An arginine on a strand of BolA-like protein 1 stands out at this binding site, where the starting minibinder meets it with both acidic and packing side chains. The binder's third strand pairs with that target strand, while its second helix rests against a neighbouring target helix.

Target: MNTSKEGSVARAIHEKLHSFFSPIHLEVVCESYMHNVPKGSEKHFRVQIVSEKFEGCSVIQRHRLVNSCLADELSGHVHALRIDAIPPSKWMGQKTPESPHCRGGGGL

Starting binder: MKKKIFDATFERGSSDEAMEQIKEIIQMVEEDFGLDENQKYDFRLEINGEVFHMIVNVEELLEVLEELAEDEDASWRLINFEKED

Here is the predicted structure of the unmutated complex.
């Protein structure tokens, strides 16, 4: 993943979320390539954010906090913002599944 | 298993009607996707005109649905629900 190649919209989202939520985990991924939009467009994003500010909040309340934080982006440039908002008490540091090397059989 | 796209519109109604709709969604989740607390789902809904696009596990999905069922004054619409890859 080329972090130095993030666009200005992705960087703005990351900076706003980092500043407001002080998250222990923050991932912002542009997903525009999965949609019929021009190359380099920044209109579809996925966010995973873990913050103590979500403790004591219902799921809907957590998402309202995020939407409010990013109101400018949601009202303008960003078409879709998929959010996974987790309080630290419910986050187990979920890990990527392992090893594609152990597929067996191989190509058919 | 292939993703299942659930596309339904639920309008605010009496609490009995809302609870029946919520139970149907819960049953679909349990039957079609298996009850796996680590599985995430892409869930889109509108509440009082505000659109939410959530990635949730089963527990969080049920919490949202229960909150909607209890709020007789909210206008809400379920837009889309599918398994997150």

All structures and binding effects described here are computed, and none has been measured. The arginine is target Arg82, and the target helix presents Val59, Ile60, Arg62 and His63. Each step makes swaps in the baseline, the best binder so far.

## Step 1: Helix glutamates

Binder Glu60 forms a salt bridge with target Arg62, Glu63 hydrogen-bonds to the backbone of target Val59, and both lean on that valine. What does Glu60Ala + Glu63Lys do?

Prediction: Predicted affinity falls sharply. No reliable bound arrangement emerges. Removing acids and adding a lysine near a target arginine probably spoils the charge match, though neither swap is tested alone.

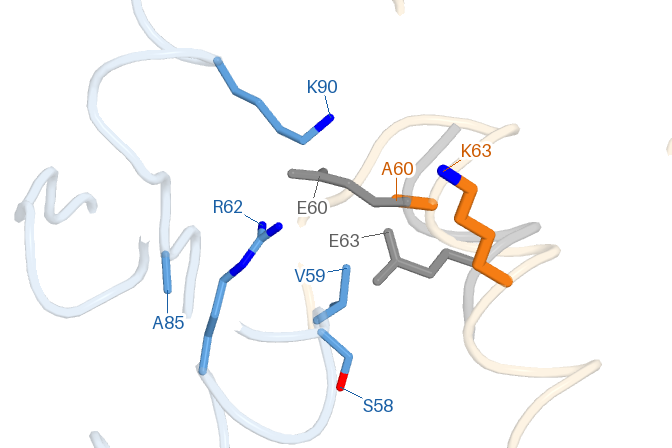
Glu60Ala + Glu63Lys near target Val59, Arg62 and Lys90, with old side chains gray, new ones orange and target residues blue. These views use one predicted model apiece and draw its polar contacts as dashes; the text counts only contacts that most of the models share.

## Step 2: Methionine and glutamate

Binder Met54 lies against target Ile60 and His63, and binder Glu63 against target Val59. How does Met54Gln + Glu63Tyr fare?

Prediction: The pair is predicted to be strongly deleterious, and the binder cannot be placed with confidence. A polar amide may suit the greasy Ile60 surface poorly, or the tyrosine may crowd the helix contact.

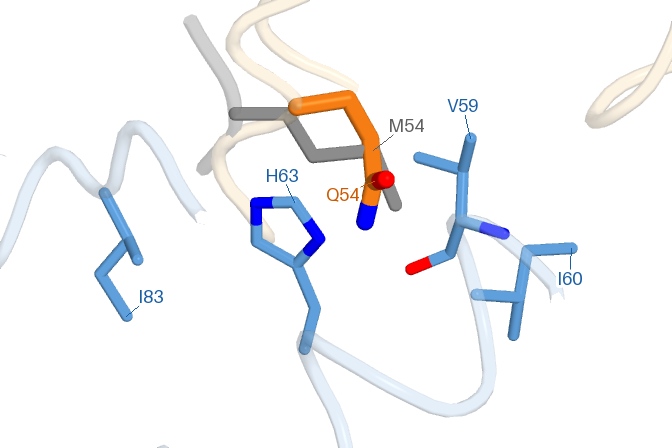
Met54Gln, overlaid on the earlier pose, with target Val59, Ile60, His63 and Ile83.

## Step 3: Glycine and phenylalanine

Binder Asp42 pairs with target Arg82, while binder Leu68 touches target Ile60. What follows from Asp42Gly + Leu68Phe?

Prediction: Predicted affinity is about the same, so the baseline stays. Gly42 only grazes Arg82, and Phe68 keeps the Ile60 contact. Nearby contacts rearrange, with binder Glu50 trading a hydrogen bond to target Asn67 for a salt bridge to Arg64. Gains may offset losses.

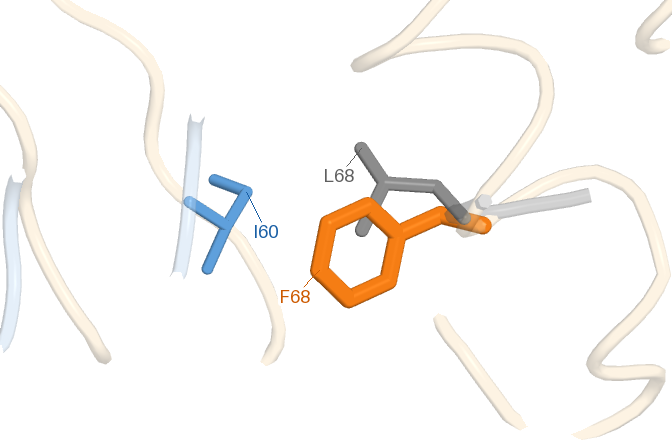
Leu68Phe beside target Ile60.

## Step 4: Proline and arginine

Binder Glu50 hydrogen-bonds to target Asn67, and binder Glu60 pairs with target Arg62. What is expected of Glu50Pro + Glu60Arg?

Prediction: Predicted affinity is far lower, with no dependable model of the complex. Arg60 would plausibly repel Arg62, and proline could distort the binder's third strand. Either might be enough.

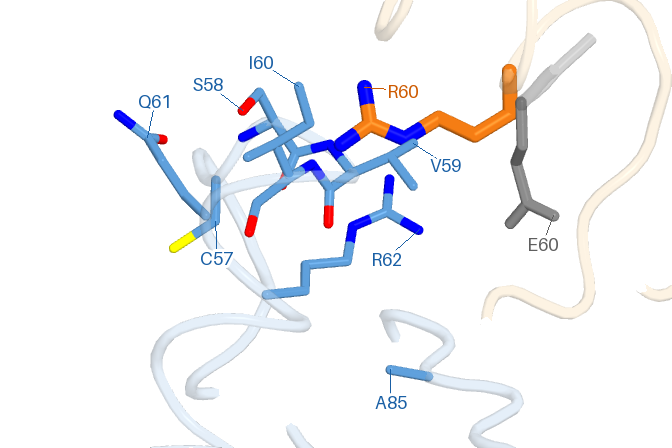
Glu60Arg, overlaid on the earlier pose, near target Val59, Arg62 and Ala85.

## Step 5: Around target Val59

Binder Val56 just brushes target Val59, whose backbone hydrogen-bonds to binder Glu63. Does Val56Ile + Glu63Met matter?

Prediction: The swaps are predicted to be neutral and are not kept. Ile56 skims target Val59 and His63, and Met63 finds no lasting partner. The Glu63 hydrogen bond therefore seems dispensable, so its loss alone is unlikely to explain steps 1 and 2.

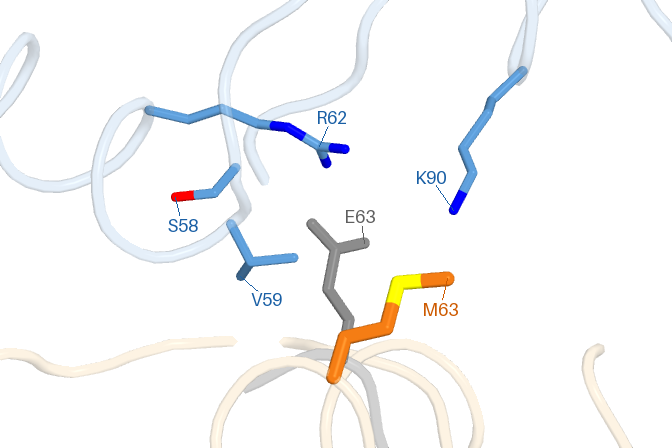
Glu63Met with target Ser58, Val59, Arg62 and Lys90.

## Step 6: Isoleucine and glutamine

Binder Val56 and Glu59 lightly touch target Val59 and Lys90, respectively. What comes of Val56Ile + Glu59Gln?

Prediction: Predicted affinity holds level, and the baseline stands. Ile56 again makes only glancing contact, Gln59 makes none that persists, and binder Glu63 lets go of target Val59. These contacts appear to contribute little.

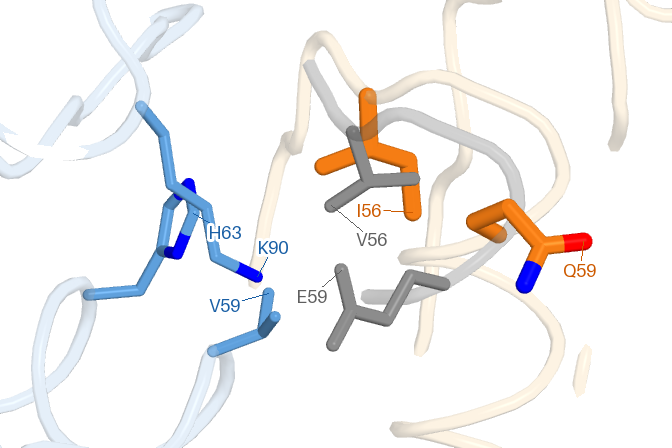
Val56Ile + Glu59Gln near target Val59, His63 and Lys90.

## Step 7: The binder's early loops

Neither Met1 nor Glu11 of the binder stays in touch with the target. How does Met1Gly + Glu11Pro compare with the baseline?

Prediction: Predicted affinity rises, and this becomes the baseline. The new residues have no stable target contact either, and binder Met54 slips off target Ile60, so contacts do not explain the gain. Proline might stiffen its loop.

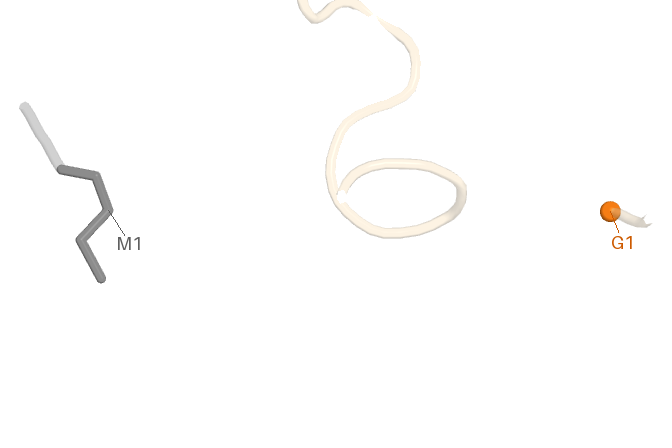
Met1Gly, with the old binder overlaid on the new pose and no target residue near enough to draw.

## Step 8: Tyrosines on the strand

Binder His53 and Ile55 form backbone hydrogen bonds with target Ile83. His53 rests on target Arg82, and Ile55 nestles among target Arg46, Arg82, Ile83 and Asp84. What does His53Tyr + Ile55Tyr do?

Prediction: It is predicted to be deleterious. The backbone bonds survive, but the binder shifts: Tyr53 reaches target His79, Ala80 and Leu81, and Tyr55 meets Asp84 and Thr96. Neither lies on Arg82, suggesting that the larger rings fit the original sites poorly.

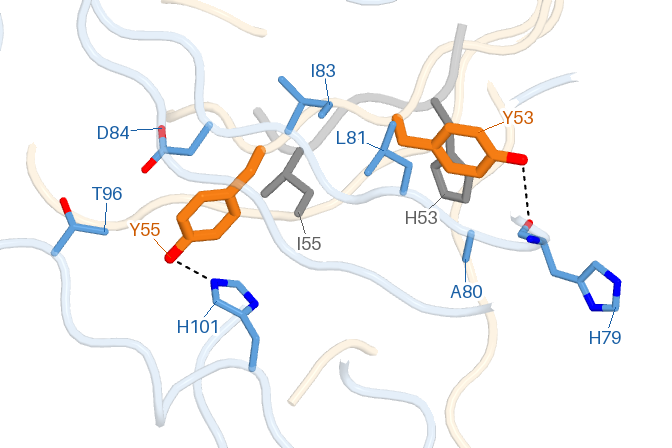
His53Tyr + Ile55Tyr with target His79, Ala80, Leu81, Ile83, Asp84 and Thr96.

## Step 9: One carbon more, one fewer

Binder Asp42 forms a salt bridge with target Arg82, which binder Ile55 also touches. How does Asp42Glu + Ile55Val fare?

Prediction: There is little change in predicted affinity, and the swaps are dropped. Glu42 preserves the salt bridge, while Val55 keeps the strand contacts and gives up target Arg46. Retaining an acid and a branched hydrophobic residue seems sufficient.

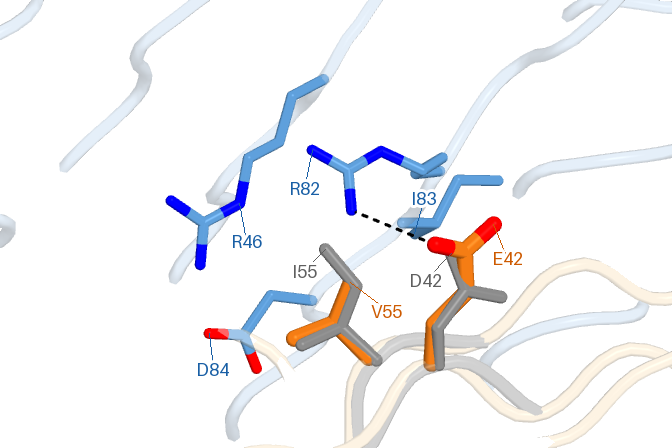
Asp42Glu + Ile55Val with target Arg46, Arg82, Ile83 and Asp84.

## Step 10: Neighbouring charges

Binder Lys40 pairs with target Asp84, and binder Asp42 with target Arg82. What about Lys40Tyr + Asp42Glu?

Prediction: Predicted affinity falls steeply. Glu42 still pairs with Arg82, but the binder moves, Tyr40 settles on target Pro97, and binder Ile55 leaves Asp84. Since Asp42Glu is tolerated in step 9, replacing the lysine and its salt bridge is the likelier cause.

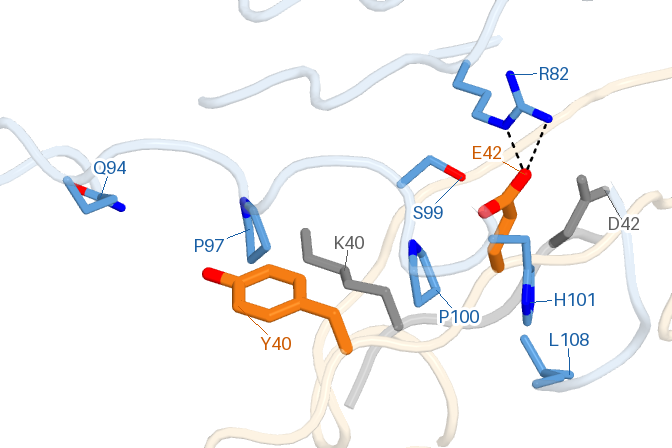
Lys40Tyr + Asp42Glu with target Arg82, Gln94 and Pro97.

## Step 11: A binder loop

Binder Gly34 and Asn38 sit in a loop without consistent target contacts. What follows from Gly34Gln + Asn38Tyr?

Prediction: The pair is predicted to be beneficial and joins the baseline. Tyr38 lies against target Met92, Gln34 has no regular partner, and binder Met54 regains target Ile60. An aromatic ring on methionine plausibly extends the interface, although its share is not isolated.

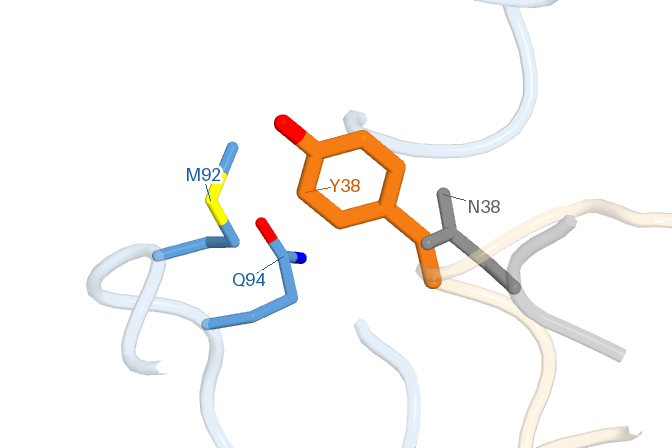
Asn38Tyr near target Met92 and Gln94, with the old binder overlaid on the new pose.

## Step 12: Helix charge and strand ring

Binder Glu20, in the first helix, has no steady target partner, while binder His53 lies on target Arg82. What does Glu20Lys + His53Tyr do?

Prediction: Predicted affinity is lower. Lys20 remains unengaged, and Tyr53 touches target Ala80 and Arg82. Binder Glu84 loses its Arg82 salt bridge, and binder Glu50 its bond to target Asn67. The bigger ring may unsettle its surroundings.

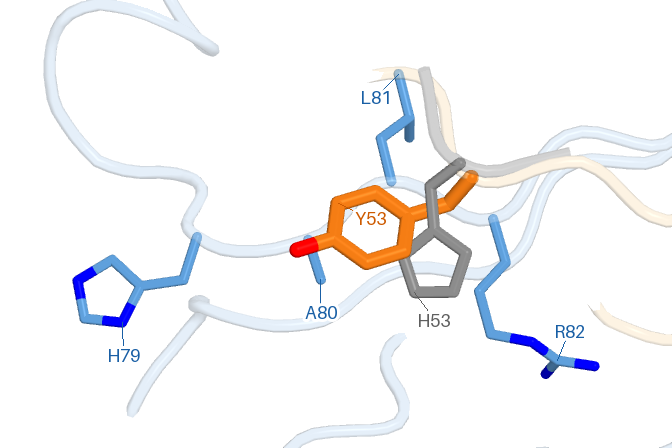
His53Tyr with target His79, Ala80, Leu81 and Arg82.

## Step 13: Along the second helix

Binder Val64 sits against target Val59 and Ile60, and binder Glu67 touches Ile60 and hydrogen-bonds to target Ser58. How does Val64Asn + Glu67Arg compare?

Prediction: A large drop in predicted affinity follows. Asn64 stays on Val59 and Ile60 and hydrogen-bonds to their backbone, but Arg67 scarcely reaches Ser58, and binder Tyr38 leaves target Met92. The new bonds may not repay burying a polar group and losing the glutamate's contacts.

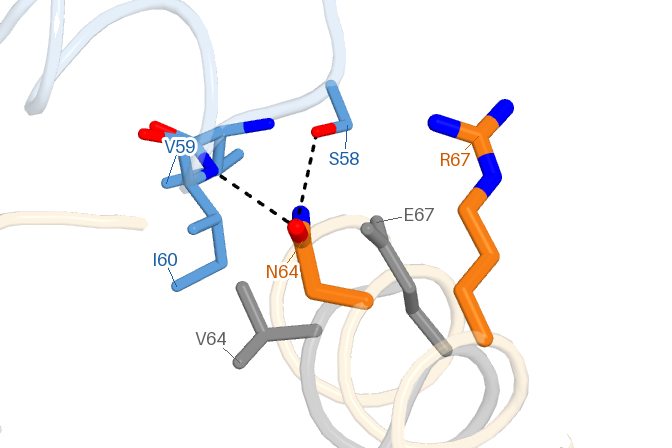
Val64Asn + Glu67Arg against target Ser58, Val59 and Ile60.

## Step 14: Valine and histidine

Binder Val29 makes no sustained target contact, unlike His53 on target Arg82. What is expected of Val29Ile + His53Tyr?

Prediction: Predicted affinity falls. Ile29 gains no partner, and Tyr53 again meets target Ala80 and Arg82. The binder shifts, its Glu50 releasing target Asn67 and its Met54 releasing Ile60. Recurrence with a different companion swap points to the tyrosine.

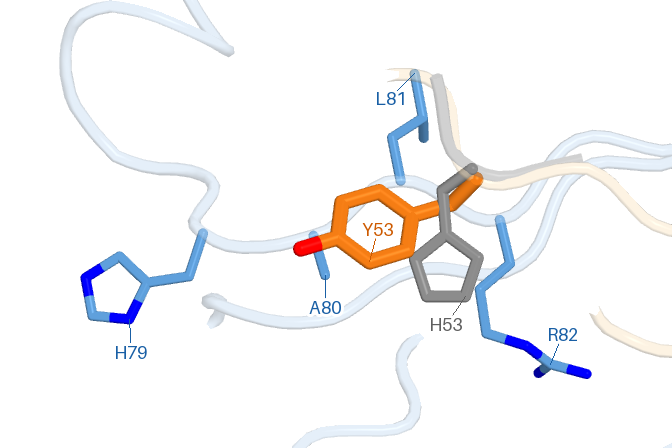
His53Tyr beside target His79, Ala80, Leu81 and Arg82.

## Step 15: Amide and ring

Binder His53 and Ile55 both press on target Arg82 from the paired strand. What comes of His53Asn + Ile55Tyr?

Prediction: These swaps are predicted to be deleterious. Asn53 retains only the backbone bond to target Ile83, Tyr55 spreads across Arg82, Asp84, Thr96 and Pro97, and binder Glu84 loses its salt bridge. Lost packing at 53, excess bulk at 55, or both could be responsible.

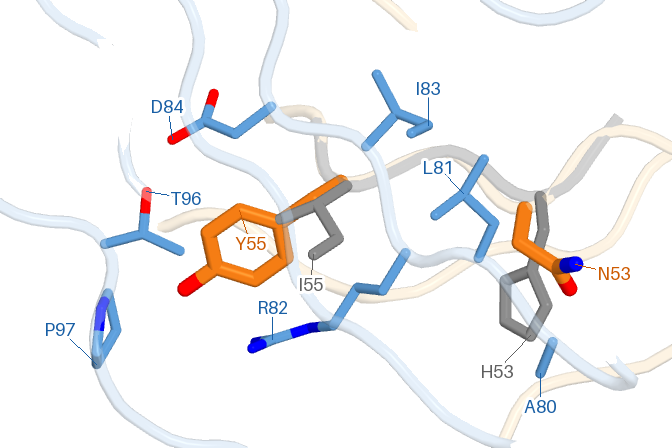
His53Asn + Ile55Tyr with target Arg82, Ile83, Asp84, Thr96 and Pro97.

## Step 16: Partners of target Arg82

Binder His53 rests on target Arg82, and binder Glu84 pairs with its charge. How does His53Tyr + Glu84Asn fare?

Prediction: Predicted affinity is lower than the baseline's. Asn84 disengages, Tyr53 touches target Ala80 and Arg82, and binder Glu50 again loses target Asn67. The missing salt bridge may contribute, but every Tyr53 variant does worse, whatever accompanies it.

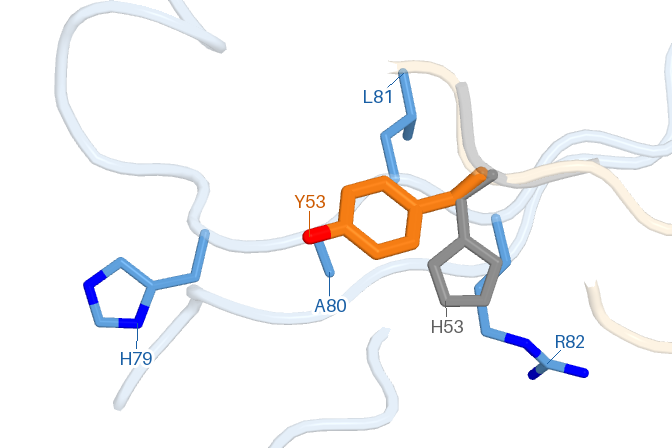
His53Tyr near target His79, Ala80, Leu81 and Arg82.

## What the predictions favor

The best design comes from step 11. It carries Met1Gly + Glu11Pro + Gly34Gln + Asn38Tyr, with higher predicted affinity than the start and a confidently modelled interface.

Final binder: GKKKIFDATFPRGSSDEAMEQIKEIIQMVEEDFQLDEYQKYDFRLEINGEVFHMIVNVEELLEVLEELAEDEDASWRLINFEKED

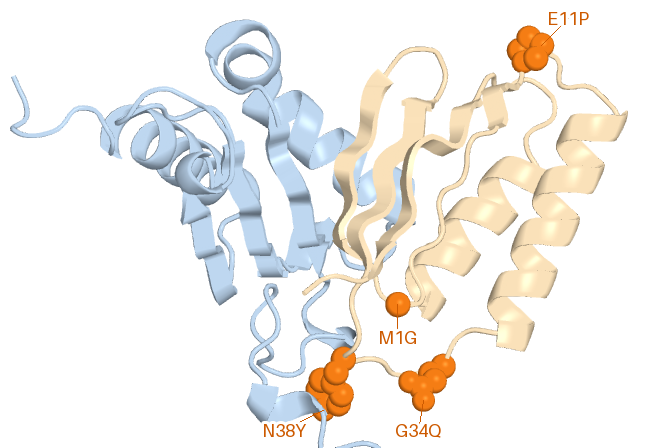
The final complex, with the target pale blue, the binder pale orange and side chains that differ from the start as orange spheres.

The predictions favor a binder strand paired with target Ile83, bearing histidine at 53 and a compact branched residue, isoleucine or valine, at 55. They favor hydrophobic binder Met54 and Val64 over target Val59 and Ile60, with binder Glu67 reaching target Ser58. The charge pairs that seem to matter most join binder Lys40 to target Asp84 and binder Glu60 to target Arg62. Binder Tyr38 on target Met92 may add to this, while binder positions 42, 56, 59, 63 and 68 accept some change.

Because swaps come in pairs, these assignments are inferences. They argue against tyrosine at binder positions 40, 53 or 55, polar residues at 54 or 64, and removing or reversing the negative charge at 60.